Redesigning a nanobody against the ATP synthase epsilon subunit

Target, ATP synthase F0F1 subunit epsilon (possibly one domain of it): MKIKIVTPYKIVEFNNAKLIVFKTVEGEMGVLDKRAPIITKLAISDVRIQTEEGEEKLKVIDGFLHCDGNSNVVILTEEVGKPEEFDPHKFRKEE
Starting binder, a 126-residue nanobody: QVQLQESGGGLVMTGGSLRLSCAVSGRTFSLYGMAWFRQAPGKEREFVSGMSRSGSATYSADSVKDRFTISRDKTKNTVYLQMNSLKPEDTAVYYCAATKGRSILGLGYPSEQDYWGQGTQVTVSS

Structure prediction before any mutation:
């Protein structure tokens, strides 16, 4: 599974990911290779990506996840960072 | 115990291409996250592109994402930066760096690098 995370300032690519776990407004969700197509809005949360090297944790701020069902996942977000660099309360979506 | 030696810099015209090499000696590059940084005169060292230990993940600054490609050759224990569509603002000293850290975003922080090369000059003229 290929995962591409795009922000205005950086791009992170994973070319052989096994699983991505992320949070939507309705709860936590995971995508495995060759799943049905999905487009969903992301909550501010940790995104977990499992690769041959282990688990990578990234924090995202809002945005969208698109899975095309052909093992391609794209995340469009305003910012991606290390979880410890983000204040979740400061980025929490208010109603 | 790890030594990094950059090569492949030089003078090139706008729109041209260069390939930088970072030869890794002492240990295999597969033990490290590998990254390229650059520093233009009067500016701070900035992240360009990096690759995880296995090569399964890459990280690039937006300013180079469609023009620069990081790659590697296990046989030569060498990491490359292919630079295409070069612009005058790409003029800088380019540094190879290696980190024991496992975070893909950690590649972007100079303070997380354990080893540095000496740098190679890239000059892009109009």
């Amino acid at each position: 599974m290929k995962i591409k995370i795009v922000t205005p300032y950086k791009i992170v690519e994973f070319n052989n990911a096994k699983l991505i776990v992320f949070k939507t407004v309705e709860g936590e969700m995971g995508v495995l290779d060759k799943r049905a197509p999905i487009i969903t809005k992301l909550a501010i949360s940790d995104v977990r990506i499992q690769t041959e090297e282990g688990e990578e944790k990234l924090k995202v701020i809002d945005g969208f996840l698109h899975c095309d069902g052909n093992s391609n996942v794209v995340i469009l977000t305003e910012e991606v960072g290390k979880p410890e660099e983000f204040d979740p309360h400061k980025f929490r979506k208010e109603e | 115990q790890v030594q990094l030696q950059e090569s492949g810099g030089g003078l090139v015209m706008t729109g041209g291409s260069l390939r930088l090499s970072c030869a890794v000696s002492g240990r295999t590059f597969s033990l490290y996250g590998m990254a390229w940084f650059r520093q233009a005169p009067g500016k701070e060292r900035e992240f360009v592109s990096g690759m995880s230990r296995s090569g399964s993940a890459t990280y690039s600054a937006d300013s180079v994402k469609d023009r620069f490609t990081i790659s590697r050759d296990k046989t030569k224990n060498t990491v490359y930066l292919q630079m295409n569509s070069l612009k005058p603002e790409d003029t800088a000293v380019y540094y190879c760096a290696a980190t024991k850290g496992r975070s893909i975003l950690g590649l972007g922080y100079p303070s997380e690098q354990d080893y540095w090369g000496q740098g190679t000059q890239v000059t892009v003229s109009s």

Everything described here, from the structures to the verdicts, comes from computation and not from the bench; whether any of these proteins really binds is unknown. Residues are numbered sequentially along each chain as shown. The epsilon subunit belongs to the rotating central stalk of ATP synthase.

The site on the target centres on the strand K10 to F14, with the loop residues T7 to Y9 before it and N15 and N16 after it. Beside it lie the acidic loop T51 to E53, the strand residues E56 and L58, and the stretch V80 to E84. The surface is mixed: nonpolar side chains such as I11, V12, F14 and L58 sit among several glutamates and the lysines K10 and K82.

In the starting model, the nanobody's CDR2 and the framework just after it run along the target strand. Binder residues S56, T58, S60 and D62 pair backbone to backbone with target N15, E13, I11 and Y9. Binder S52 and S54 hydrogen-bond to target E53. From CDR3, binder I104 and L105 supply nonpolar contacts, R102 bonds to the backbone of target E53, and E112 forms a salt bridge with target K82. Each design below changes the parent, meaning the best-ranked binder so far.

1. The first design carries the mutation E112W. Binder E112 sits in CDR3, where its negative charge pairs with the positive charge of target K82. The mutation is predicted to destabilize the complex severely, and the parent stays as it is. The model finds no reliable placement for W112. The likely reason is the lost charge pair, since tryptophan is neutral and cannot replace the salt bridge.

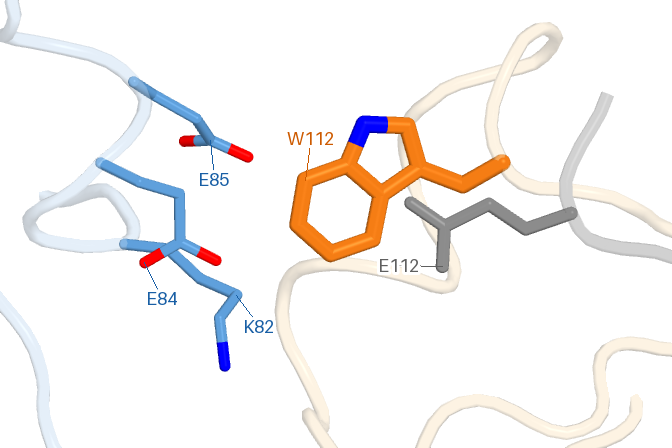
E112W in CDR3, with the new side chain in orange, the old one in gray and target residues K82, E84 and E85 in blue. Only one of the repeated predictions is pictured each time, with dashes for its possible hydrogen bonds; the text follows the consensus of the predictions, so the two can differ.

2. This design combines T58L in CDR2 with G106E in CDR3. In the parent, binder T58 pairs through its backbone with target E13, while G106 makes only slight contact with target K82. The pair is predicted to be neutral, so the parent is kept. L58 retains the backbone pairing, and E106 forms a salt bridge with target K82. However, binder E112 loses its own bridge to that lysine, and G55 loses its backbone bond to target N15. One charge pair seems to have been traded for another, which would fit the lack of net change.

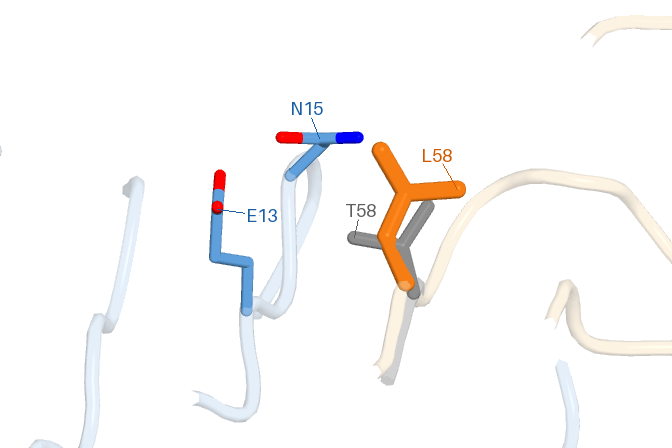
T58L in CDR2, with target residues E13 and N15.

3. Here T58V is made alone. The old threonine meets the target through its backbone, paired with target E13. Predicted affinity increases, and T58V is carried forward into the new parent. V58 keeps the same backbone pairing, and no new contact appears. The side chain is now nonpolar, but the contacts themselves do not explain the gain.

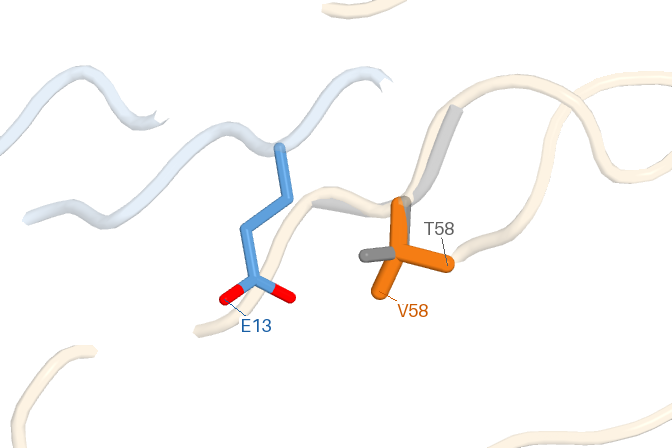
T58V in CDR2, with target residue E13.

4. The same position changes again, this time by V58G. The parent's V58 holds the backbone pairing with target E13. This design is predicted to bind far more weakly, and the parent keeps V58. No dependable position for G58 emerges from the model. Glycine has no side chain and leaves the backbone more flexible, so the strand-like pairing here is probably harder to maintain.

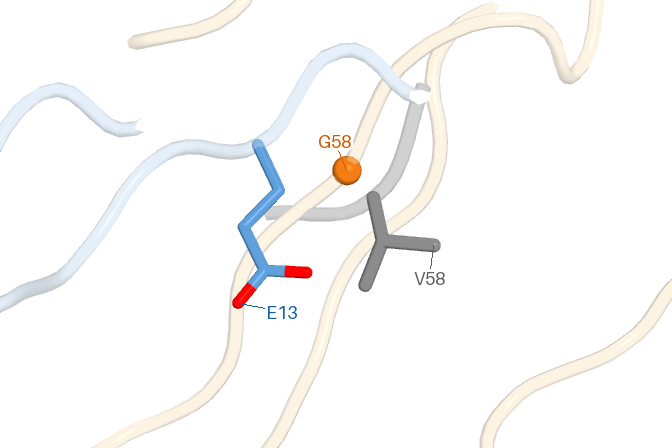
V58G in CDR2, with target residue E13.

5. Two CDR3 mutations are made together, S103Y and G106K. Binder S103 lightly touches target E56 and K82, and G106 lies close to K82. The combination is predicted to be highly deleterious and is not carried forward. Neither new residue is placed with confidence. K106 would bring a positive charge towards the positive K82, a plausible source of repulsion, but the share due to the larger Y103 cannot be separated.

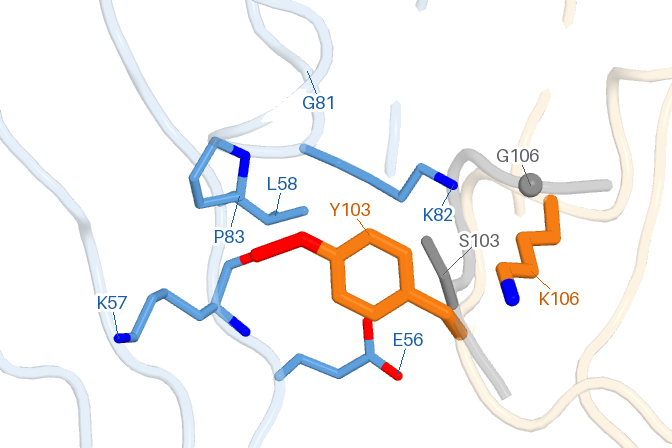
S103Y and G106K in CDR3, with target residues E56, K57, L58, G81, K82 and P83.

6. The mutation A57W puts the largest natural side chain in place of a very small one. Binder A57, in CDR2, rests against target F14. The change is predicted to be very harmful, and the parent is unchanged. W57 has no trustworthy placement. Size is the likely problem: although tryptophan is aromatic like F14, this part of the interface appears to have little room for it.

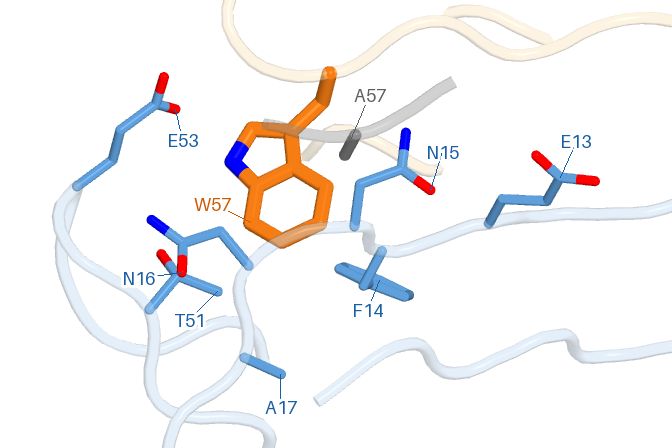
A57W in CDR2, with target residues E13, F14, N15, N16, A17, T51 and E53.

7. S54H and G55Q alter neighbouring CDR2 residues. In the parent, S54 bonds to target E53 through both backbone and side chain, and G55 makes a backbone bond to target N15. The design is predicted to bind more weakly, so both original residues remain. H54 keeps its backbone bond and its packing against E53 but loses the side-chain bond. Meanwhile Q55 bonds through its backbone to both N15 and E53, and binder S56 gains contact with E53. The lost side-chain bond may contribute, but the gains elsewhere show that a longer list of contacts need not mean a better prediction.

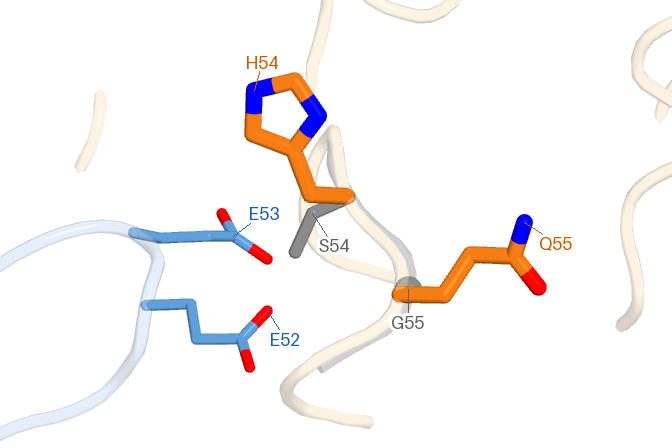
S54H and G55Q in CDR2, with target residues E52 and E53.

8. G55N in CDR2 is paired with S103I in CDR3. Binder G55 offers its backbone to target N15, and S103 lightly touches target E56 and K82. Predicted affinity decreases sharply, and neither mutation is kept. The model settles on no clear position for N55 or I103. Isoleucine brings a nonpolar side chain near two charged target residues, a probable mismatch, though N55 could equally be at fault.

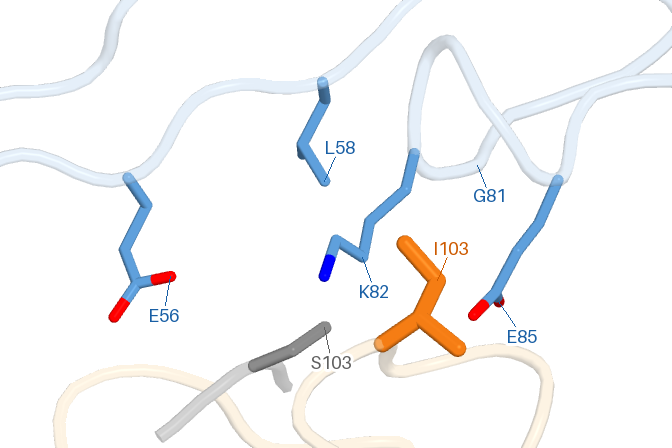
S103I in CDR3, with target residues E56, L58, G81, K82 and E85.

9. This design joins I104L and Y109G, both in CDR3. Binder I104 packs against target V12 and E56 and makes a backbone bond to E56; Y109 packs against target K82 and E85 and hydrogen-bonds to E85. The pair is predicted to destabilize the complex strongly, and the parent is retained. Neither replacement is confidently placed. Leucine matches isoleucine in size and polarity, whereas glycine removes the tyrosine side chain entirely, yet nothing here shows which change does the damage.

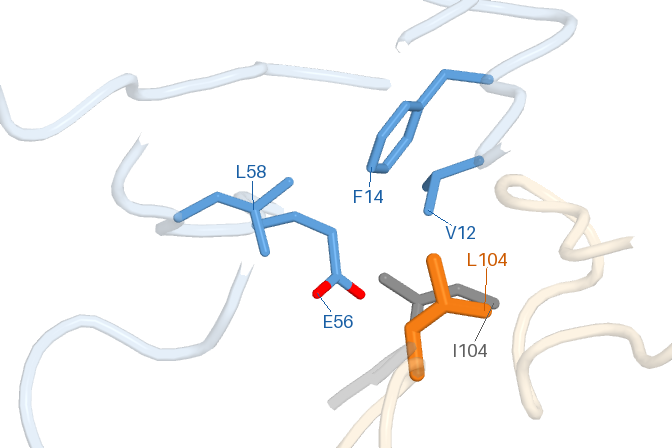
I104L in CDR3, with target residues V12, F14, E56 and L58.

10. Y109H tests that CDR3 position alone. The parent's Y109 has the same packing on target K82 and E85 and the same hydrogen bond to E85. The mutation is predicted to be harmless, with no real change in either direction, and the parent keeps its tyrosine. H109 only grazes K82, and binder L105 loses contact with target V80. Since these losses cost almost nothing in the prediction, the tyrosine's contacts are probably not essential.

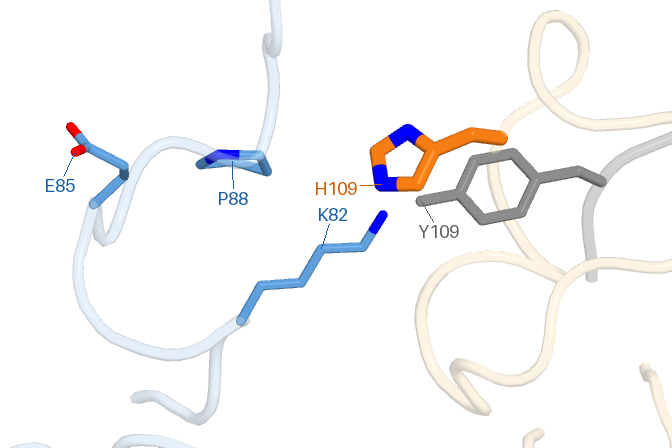
Y109H in CDR3, with target residues K82, E85 and P88.

11. G55K and A57Y both fall in CDR2. Binder G55 makes its backbone bond to target N15, and A57 packs on target F14. This design is predicted to be strongly deleterious, leaving the parent as it was. Neither K55 nor Y57 receives a definite pose. Both side chains are much larger than the ones they replace, so crowding is a reasonable inference, but the two effects cannot be divided.

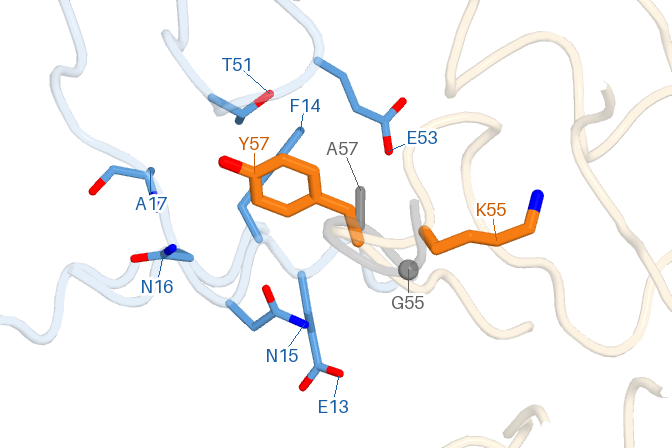
A57Y and G55K in CDR2, laid onto the earlier design's pose, with target residues E13, F14, N15, N16, A17, T51 and E53.

12. G55V is combined with Y59N, again in CDR2. Binder G55 has its backbone bond to target N15, while the aromatic Y59 packs against target K10 and V12. The complex is predicted to be much less stable, and the mutations are dropped. Both new residues lack a reliable placement. Asparagine is smaller and more polar than tyrosine, so it probably covers V12 poorly, although G55V may matter as much.

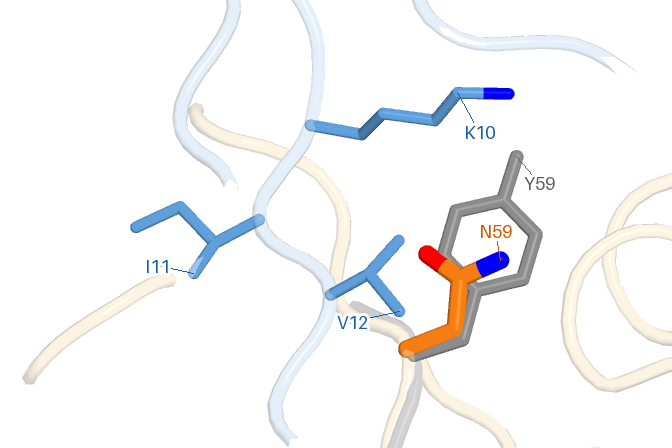
Y59N in CDR2, with target residues K10, I11 and V12.

13. The mutations are G55T and V58N. In the parent, G55 bonds through its backbone to target N15, and V58 pairs with the backbone of target E13. The design is predicted to bind far more weakly, and the parent stands. The model gives no firm position for T55 or N58. Any side chain at 55 adds bulk where the parent has none, which may disturb this turn of the loop, but the contribution of N58 remains unknown.

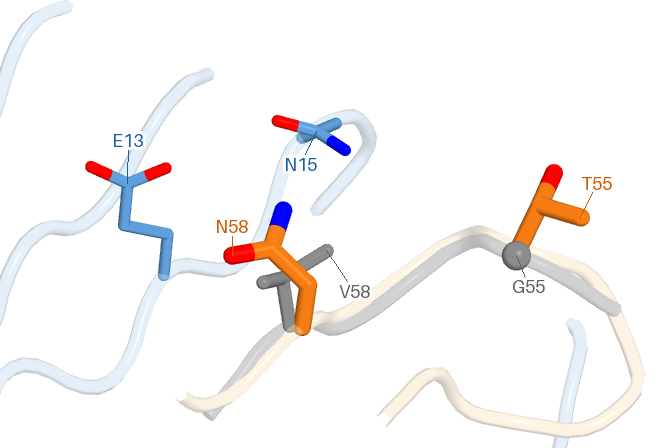
V58N and G55T in CDR2, with target residues E13 and N15.

14. S52N in CDR2 accompanies S103Q in CDR3. Binder S52 hydrogen-bonds to target E53, and S103 only brushes target E56 and K82. Together they are predicted to be beneficial, and both enter the new parent. N52 now packs on E53 instead of bonding to it, and binder S56 loses a hydrogen bond to the same glutamate. Q103 packs on K82 and hydrogen-bonds to target E84. The longer, polar glutamine suits these charged neighbours and may account for the gain, though the pair was not tested apart.

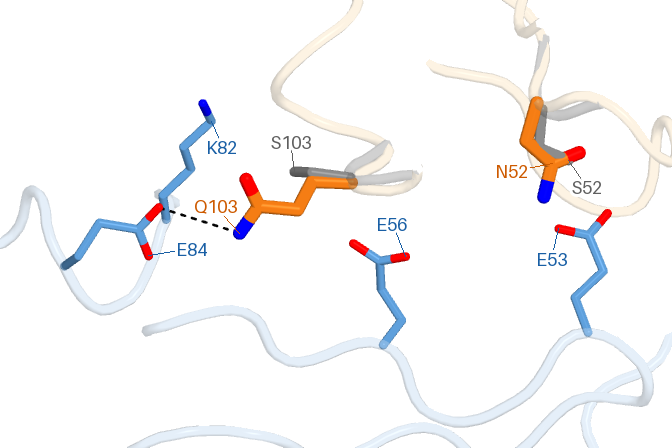
S103Q in CDR3 and S52N in CDR2, with target residues E53, E56, K82 and E84.

15. Y59L in CDR2 is made together with Y109D in CDR3. Binder Y59 packs on target K10 and V12; Y109 packs on target K82 and hydrogen-bonds to target E85. The design is predicted to stabilize the complex, and both mutations are carried forward. L59 still packs on K10 but no longer on V12, while D109 just reaches K82 and has no bond to E85. The contacts shrink while the prediction improves, so they do not explain the result, nor do they show which mutation is responsible.

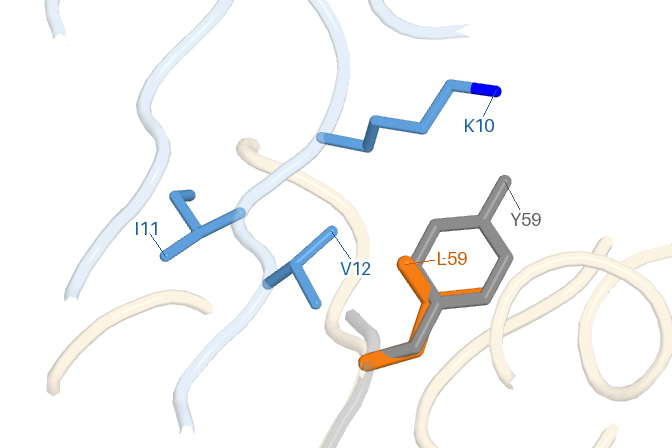
Y59L in CDR2, with target residues K10, I11 and V12.

16. S56V changes a CDR2 residue whose backbone pairs with the backbone of target N15. It is predicted to be harmful, to a plain but not drastic degree, and the parent keeps its serine. V56 preserves the backbone pairing, so the difference must lie elsewhere. A likely reason is polarity: valine replaces a small hydroxyl-bearing side chain beside a polar, acidic part of the target.

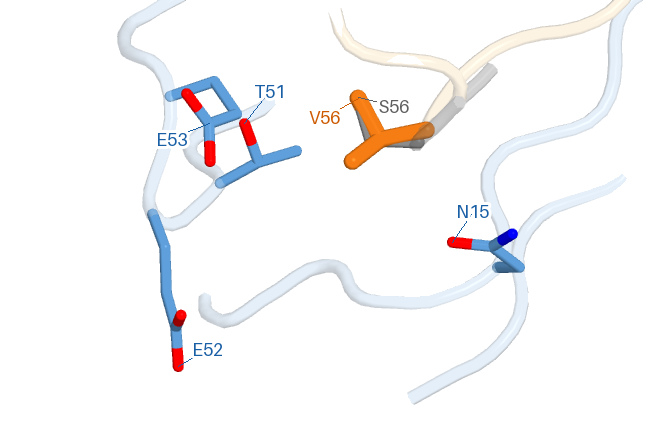
S56V in CDR2, with target residues N15, T51, E52 and E53.

17. L31E lies in CDR1, away from the main contact surface. Binder L31 has no steady contact with the target. The mutation is predicted to be neutral, and the parent is left unchanged. E31 makes no steady contact either, which fits the absence of an effect even though a nonpolar residue has become a charged one.

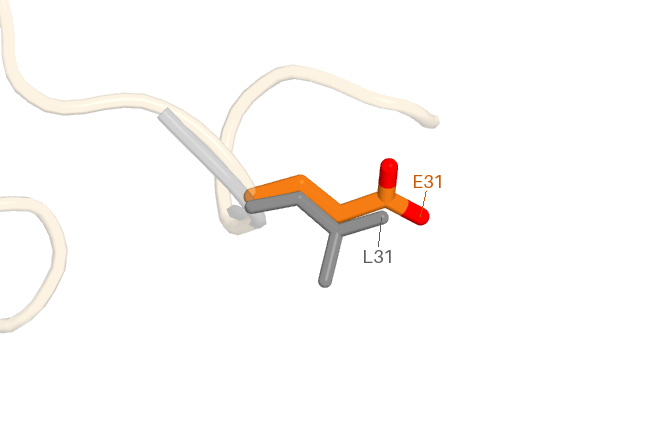
L31E in CDR1, where no target residue is close enough to be drawn.

The best design overall is therefore the parent formed at design 15. It differs from the start by S52N, T58V, Y59L, S103Q and Y109D, and it is predicted to bind much more tightly than the starting nanobody. Confidence in its modelled interface is only moderate.

Final binder: QVQLQESGGGLVMTGGSLRLSCAVSGRTFSLYGMAWFRQAPGKEREFVSGMNRSGSAVLSADSVKDRFTISRDKTKNTVYLQMNSLKPEDTAVYYCAATKGRQILGLGDPSEQDYWGQGTQVTVSS

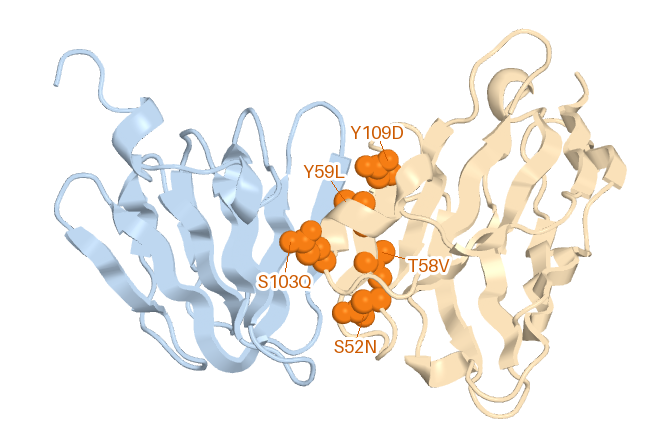
The whole final complex, with the target in pale blue, the binder in pale orange and the side chains that differ from the start as orange spheres.

What this target wants, according to the predictions, is first a well-kept CDR2 strand. Binder positions 56, 58, 60 and 62 pair with the backbone of target N15, E13, I11 and Y9. At 58 the predictions favor valine; glycine is strongly disfavored, and leucine was tolerated alongside G106E. Position 56 favors serine over valine. Position 57 should stay small: tryptophan alone fared very badly, as did tyrosine paired with G55K. Glycine is the safest choice at 55, because all five replacements came out worse, though each was paired with another mutation. Serine at 54 keeps two kinds of bond to target E53, and its one replacement was also tested only in a pair.

In CDR3, an acid at 112 suits target K82, and a neutral aromatic there is best avoided. So, probably, is another positive charge nearby, as with G106K. Nonpolar residues at 104 and 105 cover target V12 and L58, but L105 was never varied and I104 only in a pair. Position 103 seems to favor a polar side chain such as glutamine over tyrosine or isoleucine, with the caution that every test there included a second mutation and that Q103 has no steady contact in the final model. Position 109 tolerates histidine and, together with Y59L, aspartate. Leucine at 59 is favored only as part of that same pair. Beyond the interface, as at position 31, a mutation may simply make no predicted difference.